Interviewer: The target is nicotine blue oxidoreductase from Paracoccaceae, possibly a single domain of it.

Target sequence: MTTIVLLAAGASRRFGSTCKLQAPYWGKPLIRHAAQAILATGLPALAVTADPAVENLLPEFRIVRSIGPQSQSLRAGLGAVDDDRALVVLGDMPHVNAALLLRLAAAPAPAAASDGDRITPPASLPRSMFADIARLSGDQGAGAVLRTRPDLHRVHVDTWLLRDVDRPDDLY

Starting minibinder: SKEKKLKYLKEVYANLEEVLDRALKIFKEAVKEGDKMKADWTYEMIKTLIANMEKLAREIEELEKQ

Folding the sequences together gives this model.
């Protein structure tokens, strides 16, 4: 079975003092897009955040609290997974949908979304990779380990599905 | 196998039921509090969950008939 890990703990320096995950995007808070795609899969899910405002937007999720850089949030989330696989989803990628997540969960692991140029979450990680991921530091993400894997299964998607929101201008 | 796939689909269905129950509670509370935006996106979520559960129930039924 696969547990989905929603990463929602990152600070956004490019958004100034306001958390980007709370910002309105297409009629709801940014984080709700990824959250609702996850919930629609019917797979077990947890979310990693230490921000009470973000947690309040995720009442359906088991919350794993983590303070620190992106690599620490990923480590904390994977540490809470009991399943043989984790499917990592970034909270700032609002166009990821349930169909993509289910394709990744069904693919041979490791699997990652790719638009031809990038290998990025959403990505399915076998438990055997959790130790390698746990050694990441700073702002490193799962892509750093995934790109070294010759057995990586790429799930091709339109680049629009992998769009992230990093700046206020990205909200428009 | 058929047995493994049926077990998987039934587990997914049960989890969707649990998520739907939580979403209904959140929706009712958002309405009580007058939080229109939260009520609106929770209502959207409820519709999606029901559609997915209906599709999954048909898939389970079809697989059981094989």

Designer: Every structure and binding effect described here is computed, not measured.

Interviewer: What does the binder replacement p.Trp41Glu do?

Designer: The predicted effect is strongly negative. Trp41, on the binder's second helix, lies against target Lys28, Pro29 and Arg32, and with glutamate the model finds no reliable pose. An acid might seem suited to those basic neighbours, but the broad ring probably matters more, covering the proline and the hydrocarbon parts of the charged side chains.

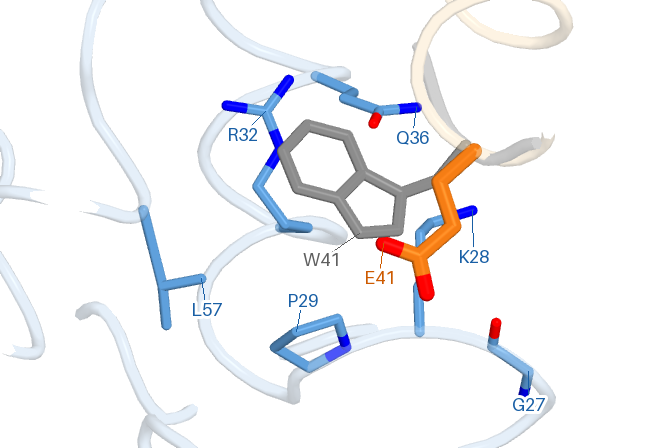
Binder p.Trp41Glu overlaid on the parent pose near target Lys28, Pro29 and Arg32, with the old side chain gray, the new one orange and target residues blue. These views use one predicted model apiece and draw its polar contacts as dashes; some don't hold up in repeat predictions, and the text doesn't count them.

Interviewer: And p.Glu44Asn, a turn further along?

Designer: It comes out behind in the prediction. Glu44 forms a salt bridge with target Lys28, while neutral asparagine makes no lasting contact. Binder Tyr8 also loses target Leu43, and binder Trp41 loses target Pro29, so the cost may extend beyond the charge pair.

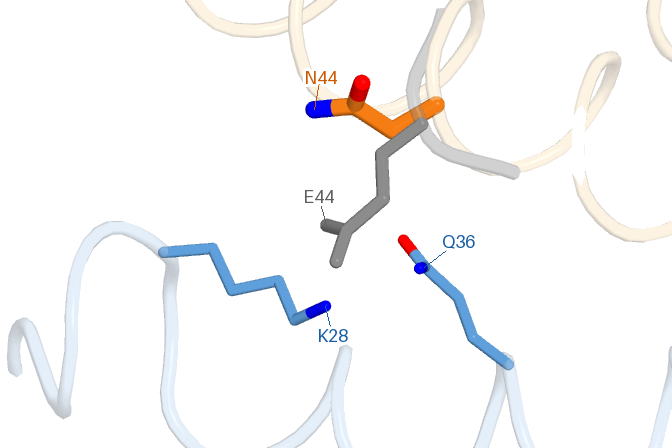
Binder p.Glu44Asn beside target Lys28 and Gln36.

Interviewer: What about p.Asn15Ile with p.Leu16Ile, on the first helix?

Designer: That variant is far less likely to bind, by the model, and has no dependable pose. In the parent sequence, Asn15 hydrogen-bonds to the backbone of target Gly42, and Leu16 rests on target Ala40 and Gly42. Isoleucine cannot make that side-chain bond, and its branching may fit poorly, but this step cannot separate the two replacements.

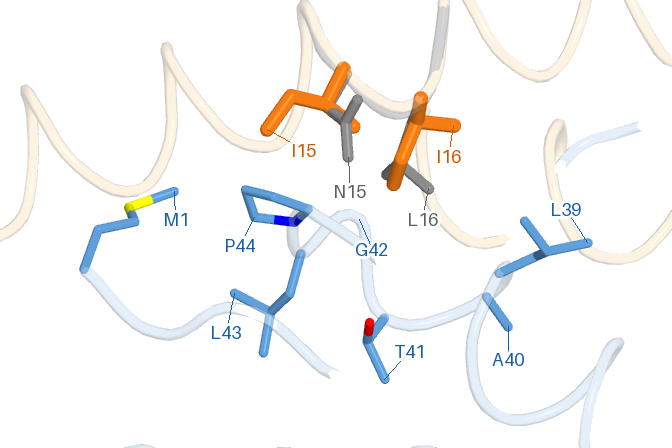
Binder p.Asn15Ile and p.Leu16Ile overlaid on the parent pose near target Ala40 and Gly42.

Interviewer: How does p.Leu49Phe fare?

Designer: It is expected to reduce affinity sharply. Leu49, on the second helix, only grazes target Leu39 and Ala40, and the phenylalanine variant cannot be placed with confidence. Light contact may not mean there is room for a rigid ring.

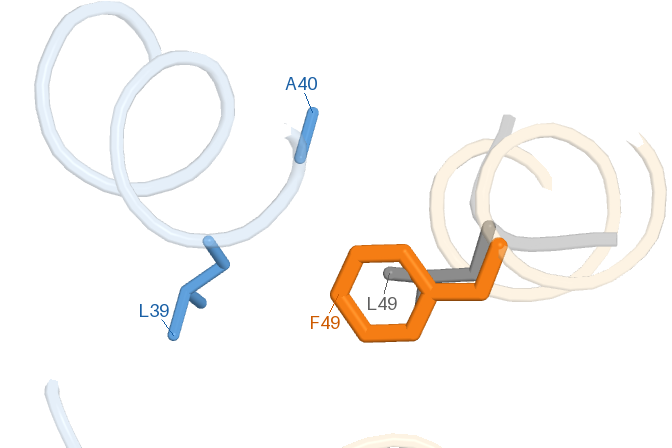
Binder p.Leu49Phe beside target Leu39 and Ala40.

Interviewer: What happens with p.Arg22Met?

Designer: The prediction puts it far behind. Arg22, on the first helix, hydrogen-bonds to the backbone of target Glu60, whereas methionine leaves the pose uncertain. It is long too, but lacks both a hydrogen-bond donor and a positive charge, either of which could matter beside this acidic loop residue.

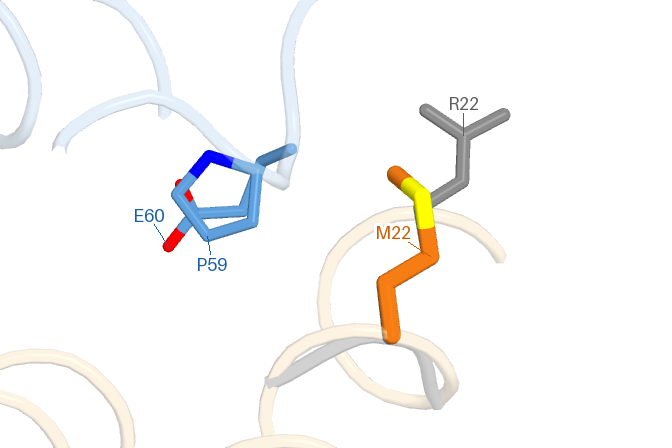
Binder p.Arg22Met overlaid on the parent pose near target Pro59 and Glu60.

Interviewer: And p.Asn15Asp?

Designer: The predicted effect is heavily negative. Asn15 both touches and hydrogen-bonds to target Gly42, and with aspartate no convincing pose emerges. The shapes are nearly identical, so I infer that asparagine's amide donates a hydrogen bond to the backbone carbonyl, which a carboxylate cannot do.

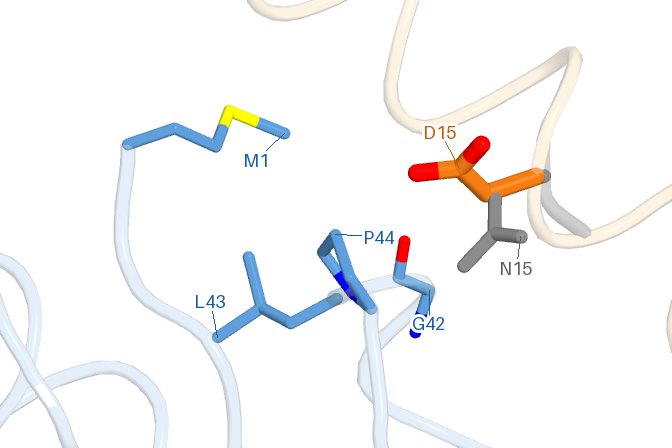
Binder p.Asn15Asp overlaid on the parent pose near target Gly42 and Leu43.

Interviewer: What does p.Arg22Lys give?

Designer: It comes out ahead in the prediction and becomes the parent sequence. Lysine lies against target Glu60 without arginine's backbone hydrogen bond, and binder Glu44 loses its salt bridge to target Lys28. Those contacts do not explain the gain, though retaining the positive charge may be why lysine is tolerated where methionine is not.

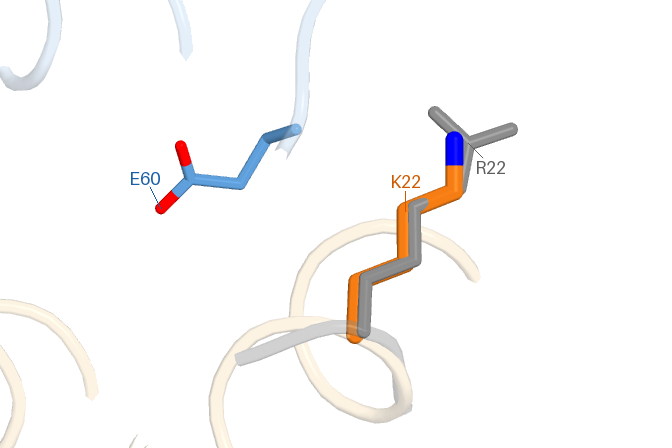
Binder p.Arg22Lys beside target Glu60.

Interviewer: With Lys22 in place, what does p.Leu49Phe do?

Designer: By the model, binding is again much less likely. The ring now sits against target Leu39 and Ala40, which leucine only brushes, but binder Lys22 loses touch with target Glu60. The extra bulk may shift the binder at the expense of its fit elsewhere.

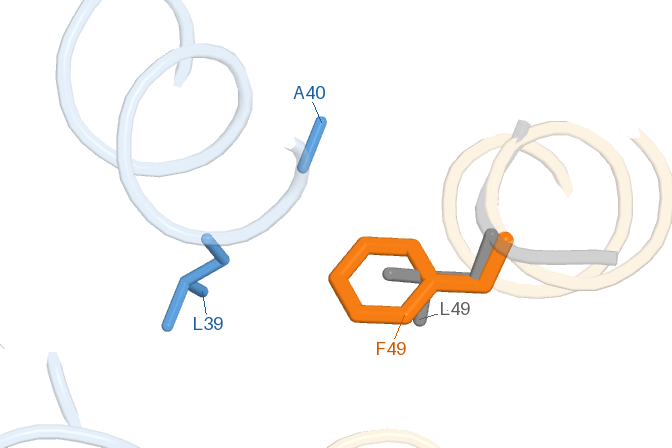
Binder p.Leu49Phe with target Leu39 and Ala40.

Interviewer: How about p.Tyr8Leu together with p.Lys22Glu?

Designer: The pair is expected to reduce affinity greatly, and yields no trustworthy pose. Tyr8, early in the first helix, covers target Met1 and Leu43, while Lys22 meets target Glu60. Leucine offers less surface, and glutamate sets one acid beside another. Either or both could be responsible.

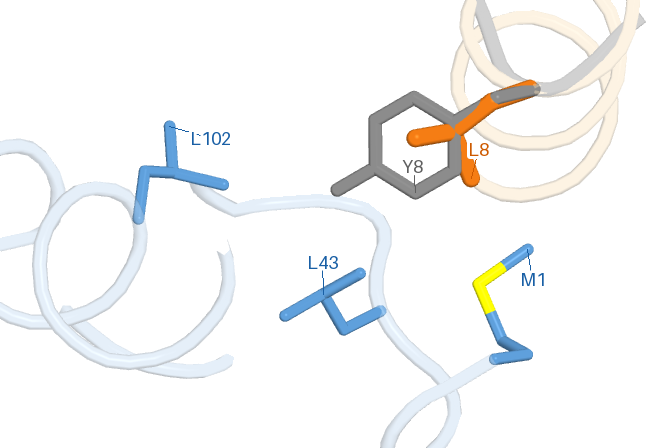
Binder p.Tyr8Leu overlaid on the parent pose near target Met1, Leu43 and Leu102.

Interviewer: What is the effect of p.Ile26Ser?

Designer: The predicted effect is strongly positive, and this is the new parent sequence. Ile26, further along the first helix, presses on target Pro59 and Glu60, whereas serine only skims the proline. Meanwhile binder Met45 gains contact with target Ala40. A small polar residue may suit this acidic loop better and let the rest of the binder settle.

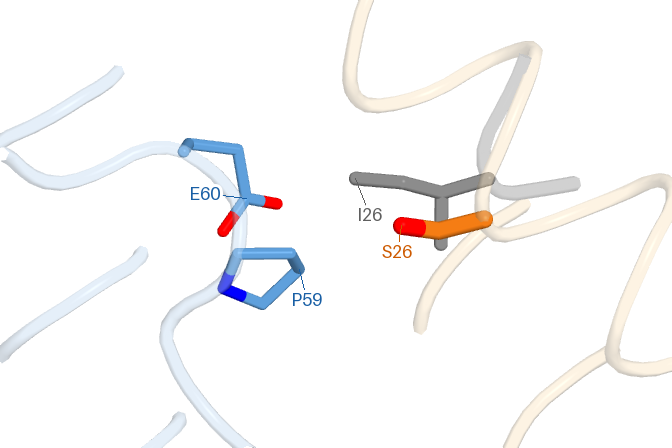
Binder p.Ile26Ser beside target Pro59 and Glu60.

Interviewer: And p.Val12Leu?

Designer: The prediction is essentially level, so Val12 stays. Valine, on the first helix, touches target Gly42, and the longer leucine also reaches target Leu43. Binder Leu16 picks up target Ala40 as binder Met45 lets go of it, which looks like an even trade.

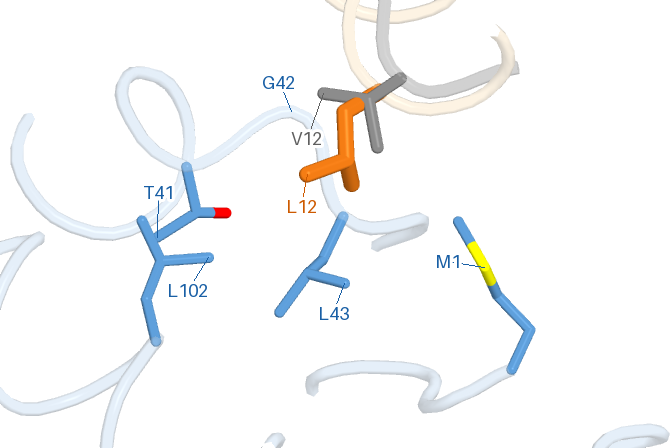
Binder p.Val12Leu beside target Gly42 and Leu43.

Interviewer: What about p.Met45Asp, on the second helix?

Designer: It falls far behind in the prediction. Met45 lies across target Gln36, Leu39 and Ala40. Aspartate forms salt bridges with target Lys28 and Arg32 and keeps touching Gln36, adding a hydrogen bond involving the backbone, but gives up Leu39 and Ala40. The polar contacts apparently cannot repay the lost nonpolar cover and the cost of stripping water from a charge.

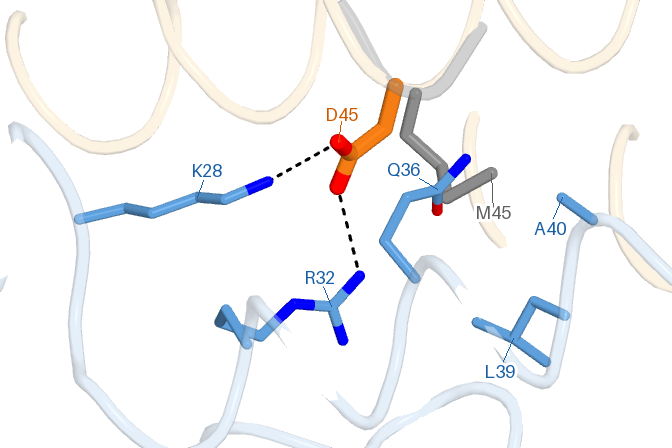
Binder p.Met45Asp among target Lys28, Arg32, Gln36, Leu39 and Ala40.

Interviewer: What comes of p.Glu11Arg with p.Val19Asn?

Designer: Together they are expected to enhance affinity, and both enter the parent sequence. On the first helix, Arg11 touches target Met1 just as glutamate does. Asn19 keeps valine's contact with target Leu39 and adds a hydrogen bond to its backbone, while binder Lys22 gains one to the backbone of target Glu60. These bonds plausibly help, but neither replacement is tested alone.

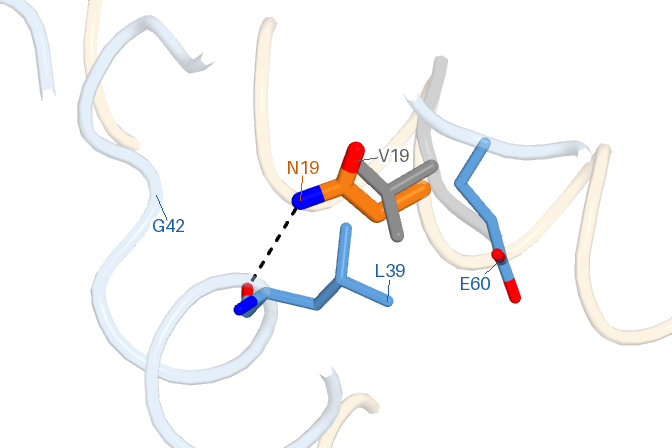
Binder p.Val19Asn with target Leu39, Gly42 and Glu60.

Interviewer: And p.Thr42Ser with p.Glu44Asp?

Designer: The predicted effect is about neutral, and the parent sequence is unchanged. Neither threonine nor serine at binder position 42 holds a contact. Glu44 has no stable partner by now, and aspartate only grazes target Lys28 and Gln36. Binder Met37 gains contact with target Pro29, without evident benefit. These conservative replacements probably have little to disturb.

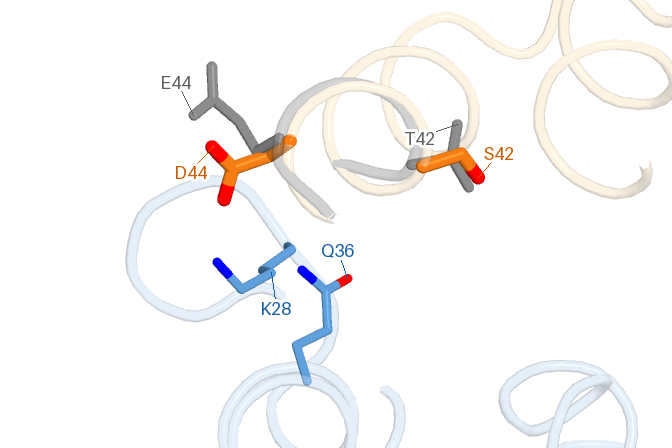
Binder p.Glu44Asp and p.Thr42Ser near target Lys28 and Gln36.

Interviewer: How does p.Asn15Asp behave in this parent sequence?

Designer: The model again makes it far less likely to bind. This time there is a pose, in which aspartate still touches target Gly42 but lacks asparagine's hydrogen bond to the backbone. That supports the inference that this site needs a donor, and that matching the shape is not enough.

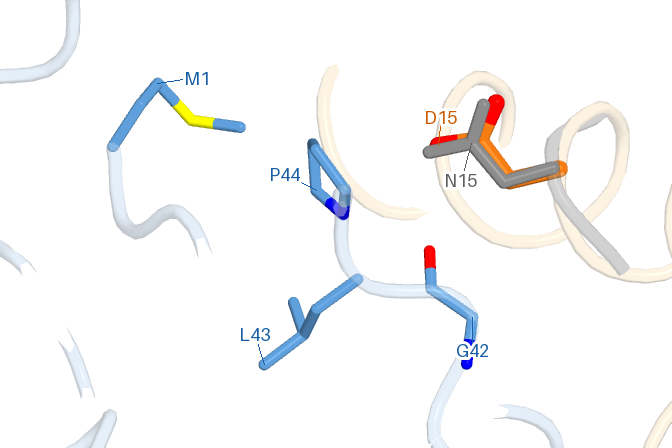
Binder p.Asn15Asp beside target Gly42 and Leu43.

Interviewer: And p.Ser26Ile?

Designer: It comes out behind in the prediction, so Ser26 remains. Isoleucine restores contact with target Pro59 and Glu60, where serine just brushes the proline. The comparison favors serine in both directions, suggesting that nonpolar bulk against this loop costs more than it returns.

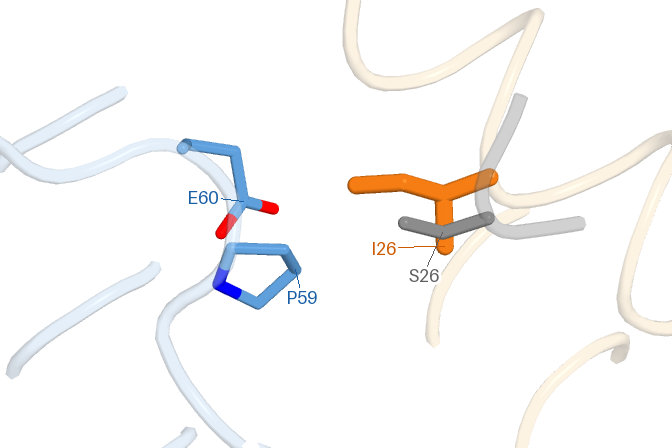
Binder p.Ser26Ile beside target Pro59 and Glu60.

Interviewer: Which design is best overall?

Designer: The one carrying p.Glu11Arg, p.Val19Asn, p.Arg22Lys and p.Ile26Ser, all on the first helix. It is far ahead of the starting design in the prediction, with a confidently modelled interface.

Final minibinder: SKEKKLKYLKRVYANLEENLDKALKSFKEAVKEGDKMKADWTYEMIKTLIANMEKLAREIEELEKQ

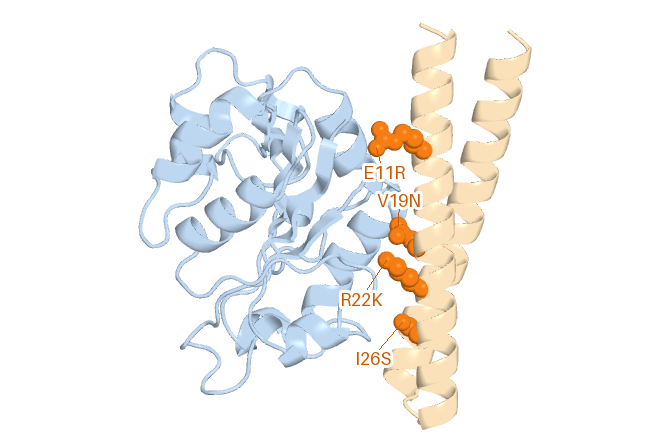
The whole final complex, with the target pale blue, the binder pale orange and side chains that differ from the start as orange spheres.

Interviewer: What does this target want from a binder?

Designer: The predictions favor nonpolar cover combined with hydrogen bonds to the target's backbone. On the binder's second helix, that means a broad ring, Trp41, over target Lys28, Pro29 and Arg32, and a flexible nonpolar chain, Met45, across target Gln36, Leu39 and Ala40. Binder Asn52 bonds to the backbone of target Ala40 and Met37 touches target Gly27, though neither is varied.

On the first helix, the predictions favor a neutral amide, Asn15, at target Gly42, flanked by binder Val12 and Leu16, with leucine equally acceptable at position 12. Asn19 at the backbone of target Leu39 and Arg11 beside target Met1 are supported only as a pair, and binder Tyr8 also rests on that methionine. Near target Pro59 and Glu60, the model prefers a positive Lys22 and a small, polar Ser26.

It disfavors acids at binder positions 15, 41 and 45, methionine at 22, phenylalanine at 49 and isoleucine at 26. Asparagine at 44 also costs predicted affinity in the starting design, although the salt bridge there later proves dispensable. Extra contacts alone do not reliably improve predicted binding to this surface.